# Edits to a minibinder against RaiA

The target is ribosome-associated translation inhibitor RaiA from Pseudomonadaceae.

Target sequence: MQILVNSNHSVDVTSSLEEHVKATVESELERFDDQLTRVEVHLNDENSGKSGPQDKRCQMEARVKGHEPISTSHKADSLNLAIDGCAEKLSHALAHALDKKLNHH

Starting binder sequence: SKAIRRALRKQLRKVEIKSRKLKIKTKKLRKKYAKYDPDSKKGKKIFKKAMKVHKKWRPLFKKSKRIRRLLQ

Co-folded model of the target and the binder:
């Protein structure tokens, strides 16, 4: 699968942040790799320019072969927590939507 | 050939066991990393360790994918 990392104006996507996102998505979604064309990741800091709790948001959209796209989001105190939570939600949503197909023999 | 398929399944089992162990390890490190400031000294140290484990996992994942395609 292809992994694209984007941000709004308030989040700077460093090389380390992009590596973390890609590693997280690759690991969490590995069993769906043959069914996914790409995963788009959007990072947002909802309290731009000011400190605040739970001000980081991650949204992920999985492009699935022969299926409508599946999206999840997660809000947390840090970008890394938001990324991890979002990827876990996406894995669960993909399992729910696609495991009926995977279990057919 | 039946012998070739049997050998591939044995190889796949070995690769998947190693891959699963590394995946569990990298997931624990990512969960730990996520609790730290990424710009902190401690956060950067955990990140490097997590990425080292992930880089060991990636070729095993690719190998298991190749074997699964050959068995299809």
């Amino acid at each position: 699968m292809q992994i694209l990392v984007n941000s709004n104006h308030s989040v700077d996507v460093t090389s380390s942040l992009e590596e973390h996102v890609k590693a997280t998505v690759e690991s969490e979604l590995e069993r769906f790799d043959d069914q996914l064309t790409r995963v788009e990741v959007h990072l947002n800091d909802e309290n731009s320019g000011k400190s605040g709790p739970q001000d980081k948001r991650c949204q992920m959209e999985a492009r699935v072969k022969g299926h409508e796209p599946i999206s999840t989001s997660h809000k947390a105190d840090s970008l890394n927590l938001a990324i991890d939570g979002c990827a876990e939600k996406l894995s669960h949503a993909l399992a729910h939507a696609l495991d009926k197909k995977l279990n057919h023999h | 050939s039946k012998a070739i398929r049997r050998a591939l399944r044995k190889q796949l089992r070995k690769v998947e066991i190693k891959s699963r162990k590394l995946k569990i390890k990298t997931k624990k490190l990512r969960k730990k990393y996520a609790k730290y400031d990424p710009d902190s000294k401690k956060g950067k140290k955990i990140f490097k360790k997590a990425m080292k484990v992930h880089k060991k996992w990636r070729p095993l994942f690719k190998k298991s994918k190749r074997i699964r395609r050959l068995l299809q």

All structures and binding outcomes described here are computed predictions, and none has been measured experimentally.

## R9->K and W57->S

The first variant combines R9->K in binder helix 1 with W57->S in helix 2, and the predicted effect is strongly negative. R9 has no stable contact with the target, whereas W57 lies against the target's E26 and E30 and hydrogen-bonds to E30. The variant cannot be placed reliably on the target, plausibly because serine covers so little of the surface that tryptophan does.

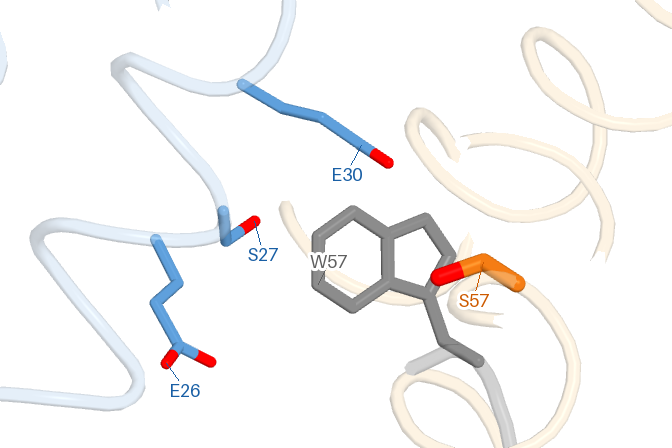
W57->S beside target E26, S27 and E30, with the old side chain in gray, the new one in orange and target residues in blue. In every panel, a dashed line is a polar contact in that particular model; the description keeps to bonds found in a majority of the models.

## F47->K and K65->M

With F47->K and K65->M, both in helix 2, the binder comes out far behind in the prediction. F47 rests on the target's S16 and H20, and K65 forms a salt bridge with target D33. The edits remove an aromatic face and a charge pair, and either loss might explain why no dependable binding position emerges.

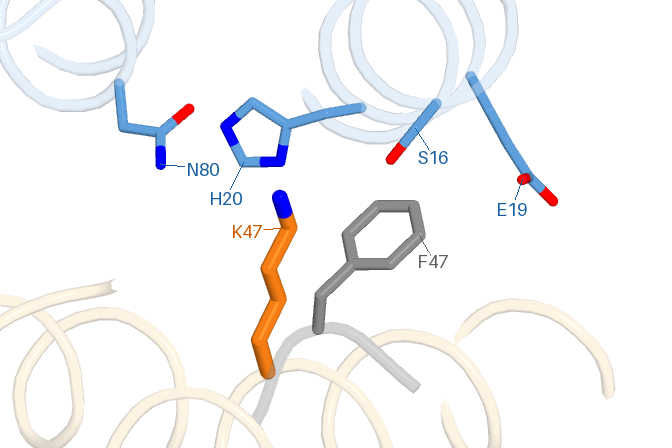
F47->K near target S16, E19, H20 and N80.

## A34->L and H54->L

Placing A34->L in helix 1 and H54->L in helix 2 is computed to be unfavorable. A34 sits against target N80 and L81, its backbone hydrogen-bonded to S78 in a target loop. H54 touches target A23 and hydrogen-bonds to E26. The variant's placement is uncertain, but leucine may crowd the first site and cannot supply the side-chain hydrogen bond at the second.

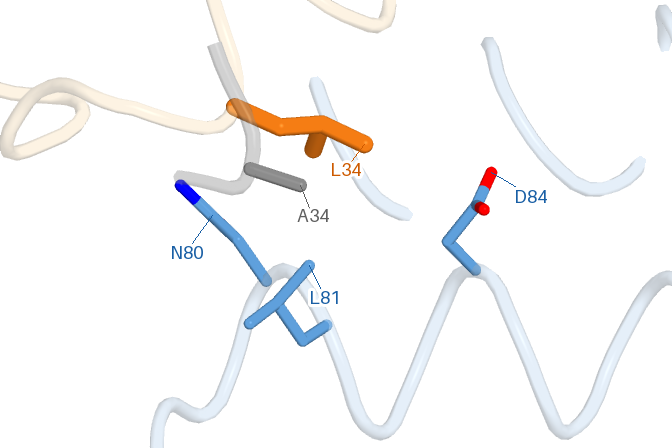
A34->L near target N80, L81 and D84.

## R30->A and A34->S

The predicted effect of R30->A with A34->S, both in helix 1, is strongly negative. Binder R30 lies across the target's H20 and T24, hydrogen-bonds to S27 and pairs with E28. Alanine has neither the reach nor the charge for this, while serine adds polarity beside target L81. Without a trustworthy model of the complex, both explanations remain inferences.

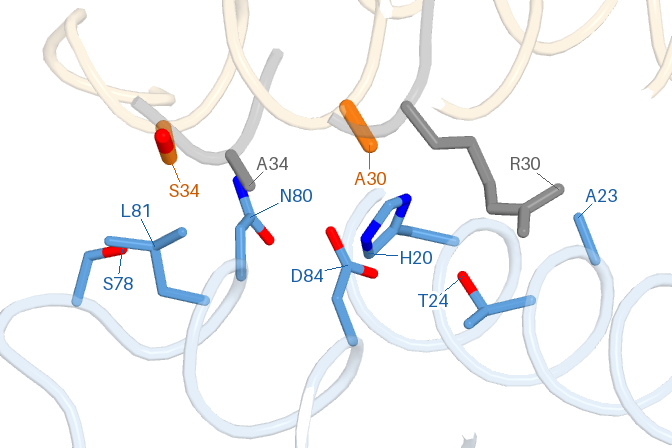
R30->A and A34->S with target H20, A23, T24, S78, N80, L81 and D84.

## K23->R and K27->F

A variant with K23->R and K27->F in helix 1 comes out behind in the prediction. Arginine keeps K23's contact and salt bridge with target E30 but loses its hydrogen bond to the backbone of target S27. Phenylalanine only grazes target E28, where K27 forms a salt bridge, and binder A34 loses contact with target N80. The missing polar interactions are a likely cost.

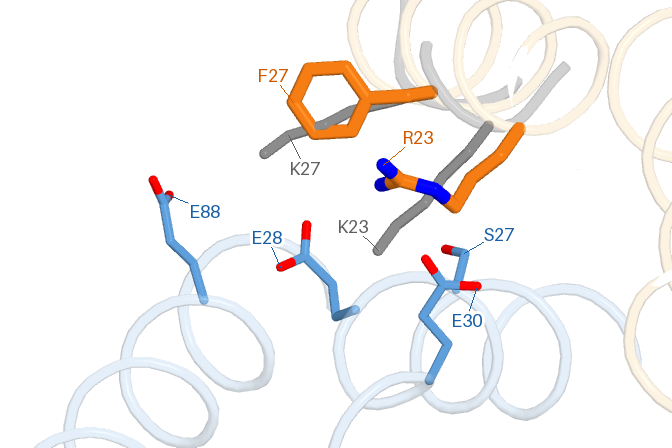
K23->R and K27->F near target S27, E28, E30 and E88.

## K31->H and R58->S

Combining K31->H in helix 1 with R58->S in helix 2 is computed to be highly unfavorable. In the starting design, K31 pairs with target E88 and R58 with target E26. Both replacements are shorter and largely uncharged, and the prediction finds no convincing complex. Lost reach or lost charge could be responsible, and the starting sequence remains the working design.

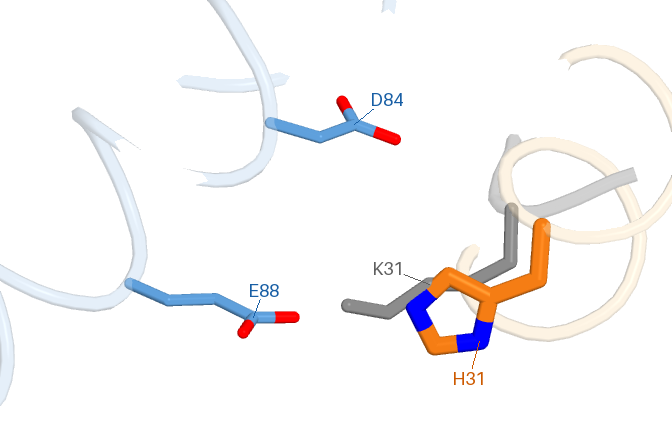
K31->H near target D84 and E88, with the variant laid onto the earlier design's pose.

## F61->H and K65->R

With F61->H and K65->R in helix 2, the binder comes out ahead in the prediction. F61 lies against the target's E30 and D33, whereas histidine keeps the E30 contact and hydrogen-bonds to D33. The salt bridge from binder position 65 moves from target D33 to D34, which binder R69 now also engages. A polar ring and arginines appear to suit this acidic patch, though neither edit is isolated. Both enter the working design.

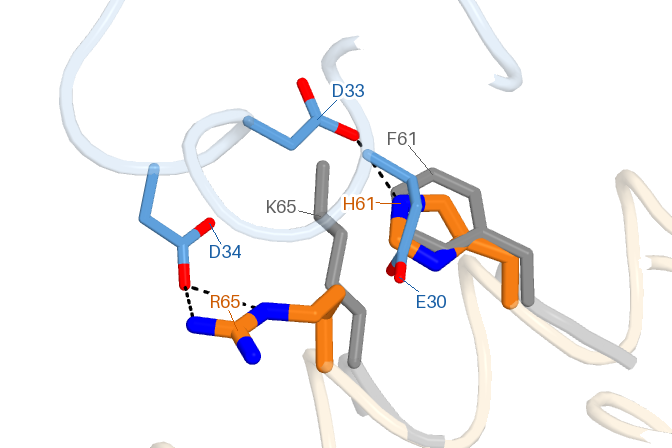
F61->H and K65->R beside target E30, D33 and D34.

## M51->F and H54->F

The predicted effect of M51->F and H54->F, a turn apart in helix 2, is strongly negative. M51 lies against target E19 and A23, while H54 shares A23 and hydrogen-bonds to E26. No reliable arrangement is found for the variant. Rigid phenyl rings may fit poorly around A23, and phenylalanine, like leucine, lacks histidine's hydrogen-bonding nitrogens.

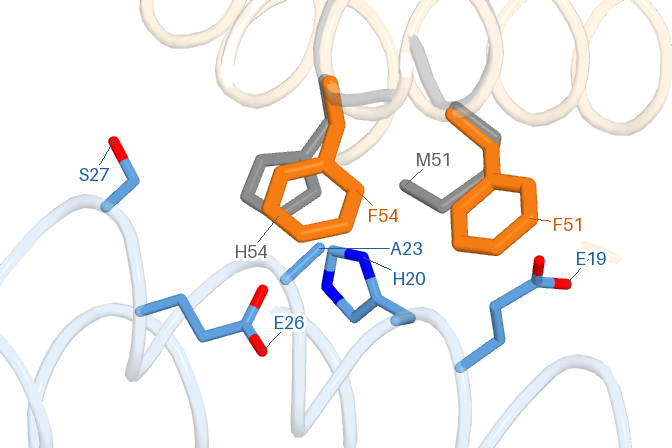
M51->F and H54->F near target E19, H20, A23, E26 and S27, with the variant laid onto the earlier design's pose.

## M51->I and W57->A

Editing helix 2 with M51->I and W57->A leaves the binder far behind in the prediction. Branched isoleucine may follow the surface of target E19 and A23 less well than flexible methionine, and alanine removes the ring covering target E26 and E30. The binding position is again unresolved, as in the earlier variant with a small residue at binder position 57.

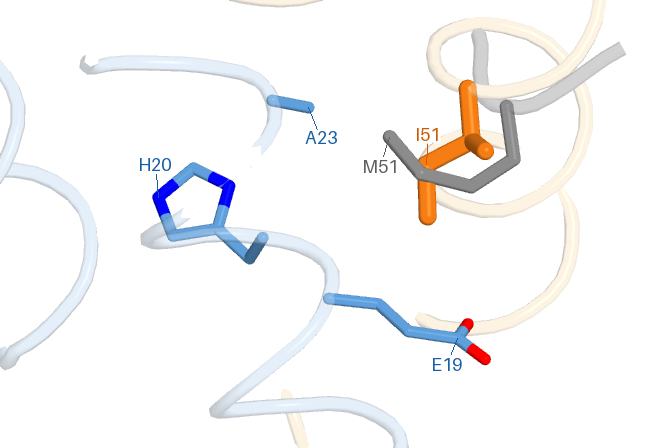
M51->I near target E19, H20 and A23.

## Y33->F and F47->L

Y33->F in helix 1, together with F47->L in helix 2, is computed to be unfavorable. F33 retains the tyrosine's contacts with target H20 and N80. In the working design F47 spans target S16, E19 and H20, but leucine reaches only H20. That reduced coverage is the more visible explanation, although the missing tyrosine hydroxyl may contribute.

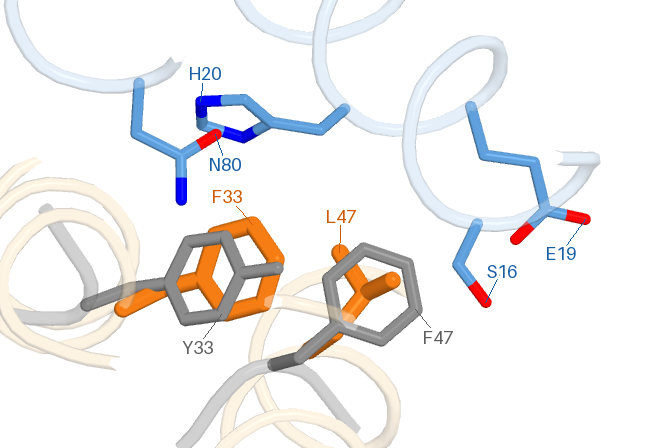
Y33->F and F47->L near target S16, E19, H20 and N80.

## R30->K and H61->M

For R30->K in helix 1 and H61->M in helix 2, the predicted effect is strongly negative. Lysine keeps arginine's hydrogen bond to target T24 and pairs with D84, but gives up H20, S27 and E28. Methionine still touches target E30 but cannot hydrogen-bond to D33. New hydrogen bonds from binder K23 and Y33 do not appear to compensate, suggesting that positive charge alone is insufficient at binder position 30.

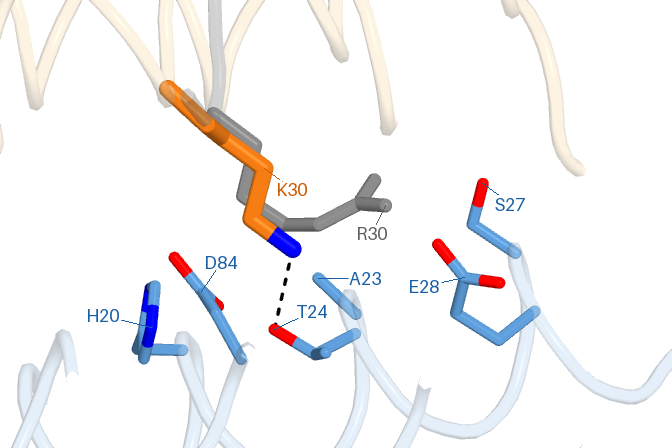
R30->K among target H20, A23, T24, S27, E28 and D84.

## A34->E and K55->N

The variant carrying A34->E in helix 1 and K55->N in helix 2 comes out far behind in the prediction. Where alanine touches target N80, glutamate meets L81 and brings negative charge close to D84. K55 only brushes target E19, and asparagine has no lasting contact. Charge repulsion may unsettle helix 1, since binder K27 loses its salt bridge to target E28 and binder R30 its hydrogen bond to target S27.

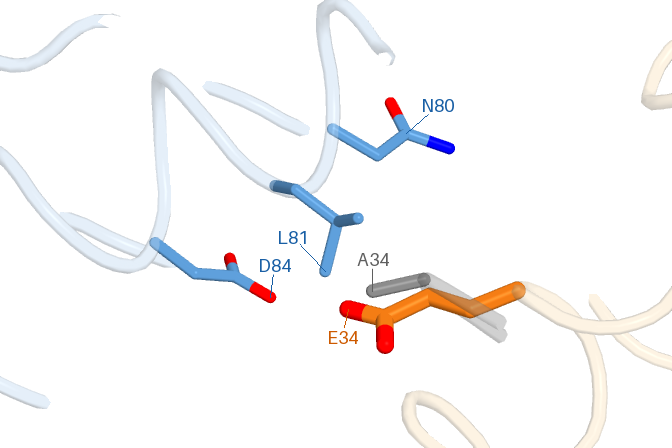
A34->E beside target N80, L81 and D84.

## R30->N and H61->K

R30->N in helix 1 with H61->K in helix 2 is computed to be highly unfavorable. Asparagine retains only the contact with target H20, probably being too short for arginine's polar network. Lysine gains a salt bridge with target E30 but drops histidine's hydrogen bond to D33, and binder R69 disengages from target D34.

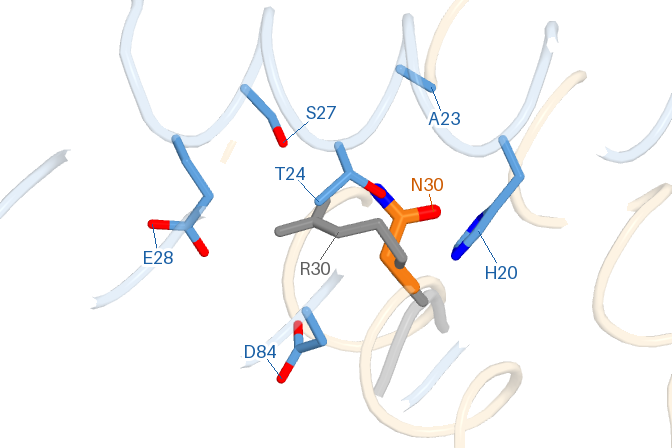
R30->N among target H20, A23, T24, S27, E28 and D84.

## K23->E and F47->L

Pairing K23->E in helix 1 with F47->L in helix 2 has a strongly negative predicted effect. The salt bridge with target E30 becomes a close approach of like charges, and binder R30 loses its pairing with target E28. Leucine touches target S16 and H20 but misses E19. The setback exceeds that of the earlier F47->L variant, consistent with an added cost from repulsion.

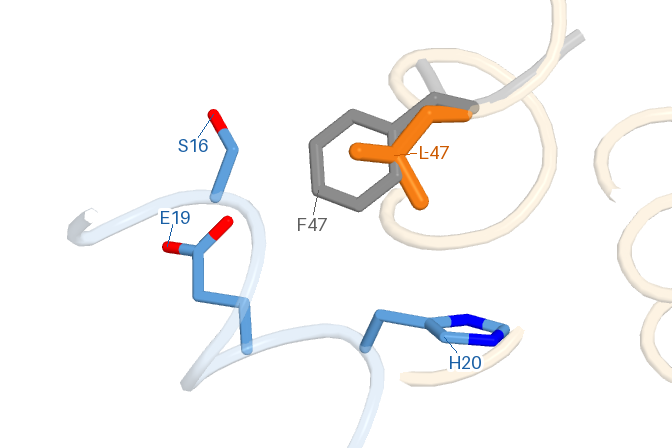
F47->L near target S16, E19 and H20.

## R30->H and R58->V

With R30->H in helix 1 and R58->V in helix 2, the binder falls far behind in the prediction, and its position on the target is uncertain. Histidine is unlikely to reproduce arginine's span from target H20 to E28. Valine may be too short to meet target E26, the salt-bridge partner of R58.

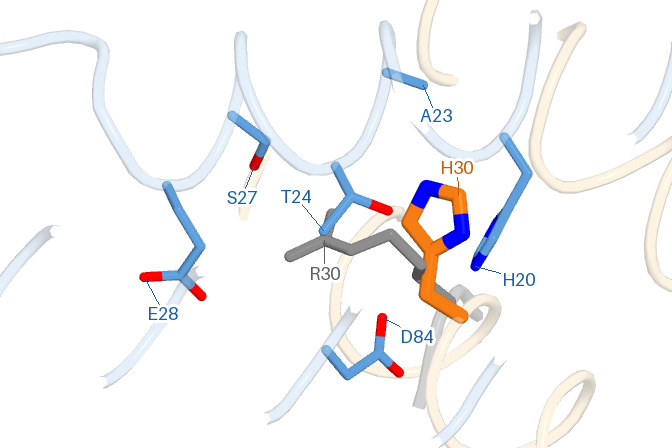
R30->H among target H20, A23, T24, S27, E28 and D84.

## F47->W and R69->S

The helix 2 edits F47->W and R69->S are computed to be highly unfavorable together. Tryptophan contacts target S16 but loses E19 and H20, so the larger ring seems to fit less well. Serine gives up the salt bridge to target D34. Binder Y33 gains a hydrogen bond to target N80, apparently too little to offset these losses.

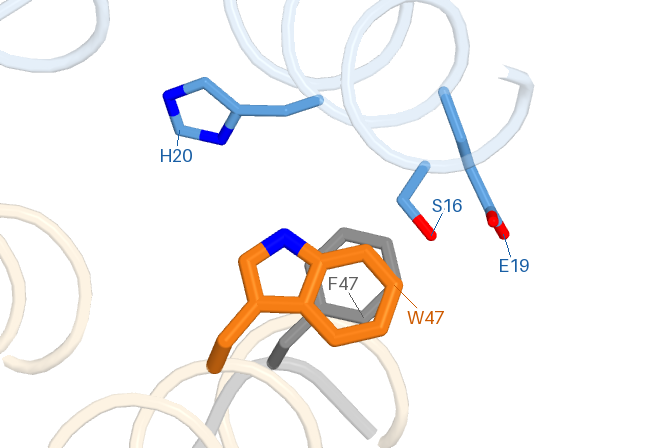
F47->W near target S16, E19 and H20.

## F47->W and R58->H

When F47->W is combined with R58->H, also in helix 2, the predicted effect is strongly negative. Here tryptophan touches only target H20. Histidine rests on target E26 and replaces the salt bridge with a hydrogen bond, while binder K62 gains a salt bridge with target D33. Both F47->W variants lose coverage at that site, which makes tryptophan a suspect without isolating it.

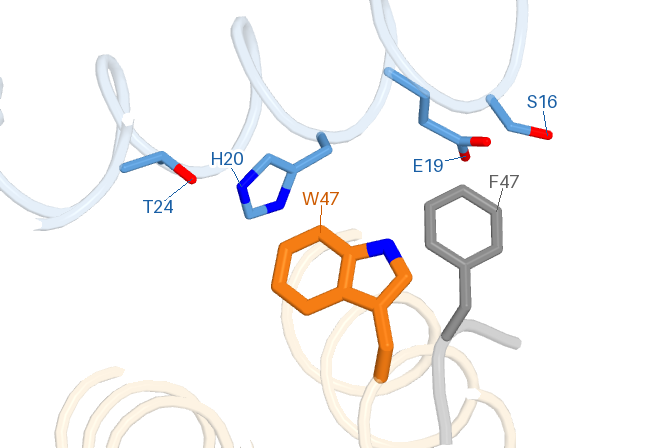
F47->W near target S16, E19, H20 and T24.

## K23->Y and K31->N

A variant with K23->Y and K31->N in helix 1 comes out far behind in the prediction. K23 lies against target E30 and forms a salt bridge with it, whereas K31 only skims target D84 in the working design. No credible complex emerges, perhaps because both edits remove positive charge facing an acidic surface.

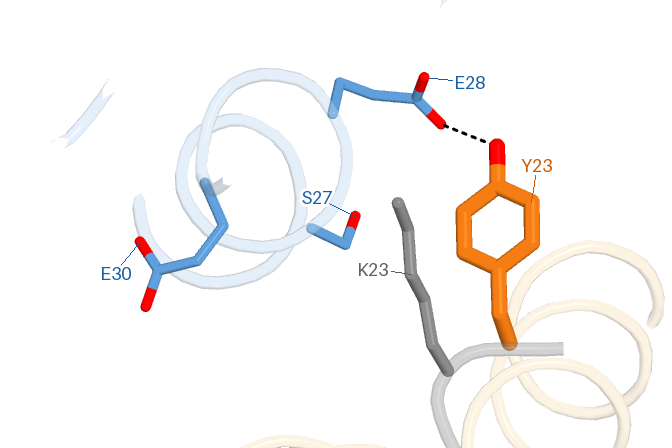
K23->Y near target S27, E28 and E30.

## A34->V and R58->Y

A34->V in helix 1 with R58->Y in helix 2 is computed to be favorable. Valine keeps alanine's contact with target N80 and also reaches L81, plausibly adding nonpolar contact without leucine's length. Tyrosine lies against target E26 in place of arginine's salt bridge, so that charge pair is dispensable in this setting. The benefit cannot be divided between the edits, and both join the working design.

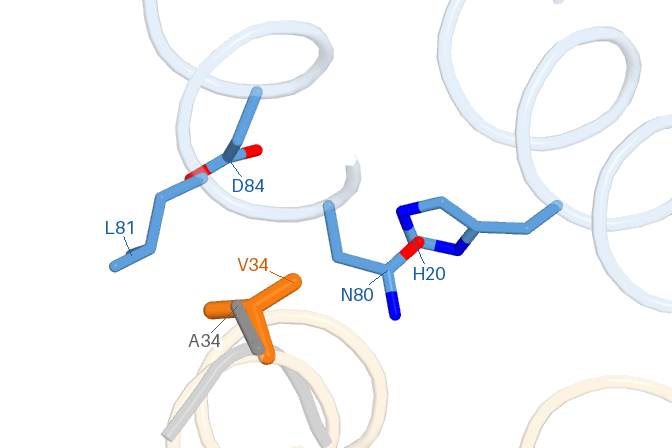
A34->V near target H20, N80, L81 and D84.

## The final design

The best design carries A34->V, R58->Y, F61->H and K65->R. It comes out far ahead of the starting binder in the prediction, with a confidently modelled interface.

Final binder sequence: SKAIRRALRKQLRKVEIKSRKLKIKTKKLRKKYVKYDPDSKKGKKIFKKAMKVHKKWYPLHKKSRRIRRLLQ

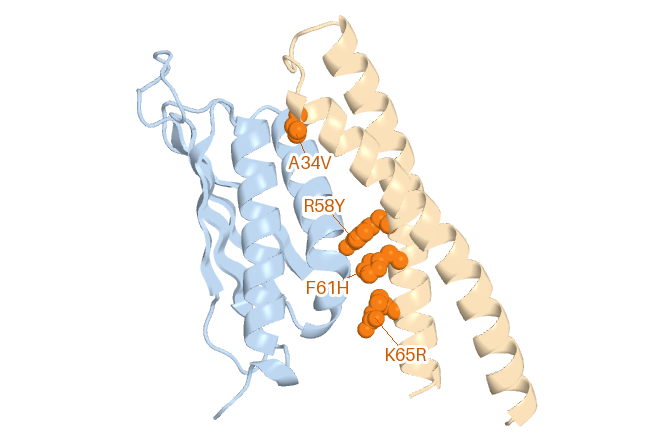
The whole final complex, with the target in pale blue, the binder in pale orange and side chains that differ from the start as orange spheres.

## What the target wants from a binder

Because every variant contains paired edits, preferences at single positions are inferences. The predictions favor a positively charged binder face against this acidic, mostly helical site. In helix 1, K23 meets target E30, K27 meets E28, and K31 meets D84 and E88. Binder R30 appears central, touching target H20 and T24, hydrogen-bonding to S27 and pairing with E28 and D84. Every variant that replaces it falls far behind, even with lysine.

The predictions also favor closely matched side-chain shapes. Binder Y33 and F47 lie against target H20, compact V34 meets N80 and L81, flexible M51 covers E19 and A23, and the rings of W57 and Y58 rest on E26. Along helix 2, the favored polar residues are hydrogen-bonding histidines, H54 at target E26 and H61 at E30 and D33, followed by R65 and R69 at D34. Binder K55 and K62 add salt bridges to target E19 and D33.

The predictions argue against acidic residues at binder positions 23 and 34, small residues at 57, nonpolar replacements for H54, and exchanging F47 for lysine, leucine or tryptophan.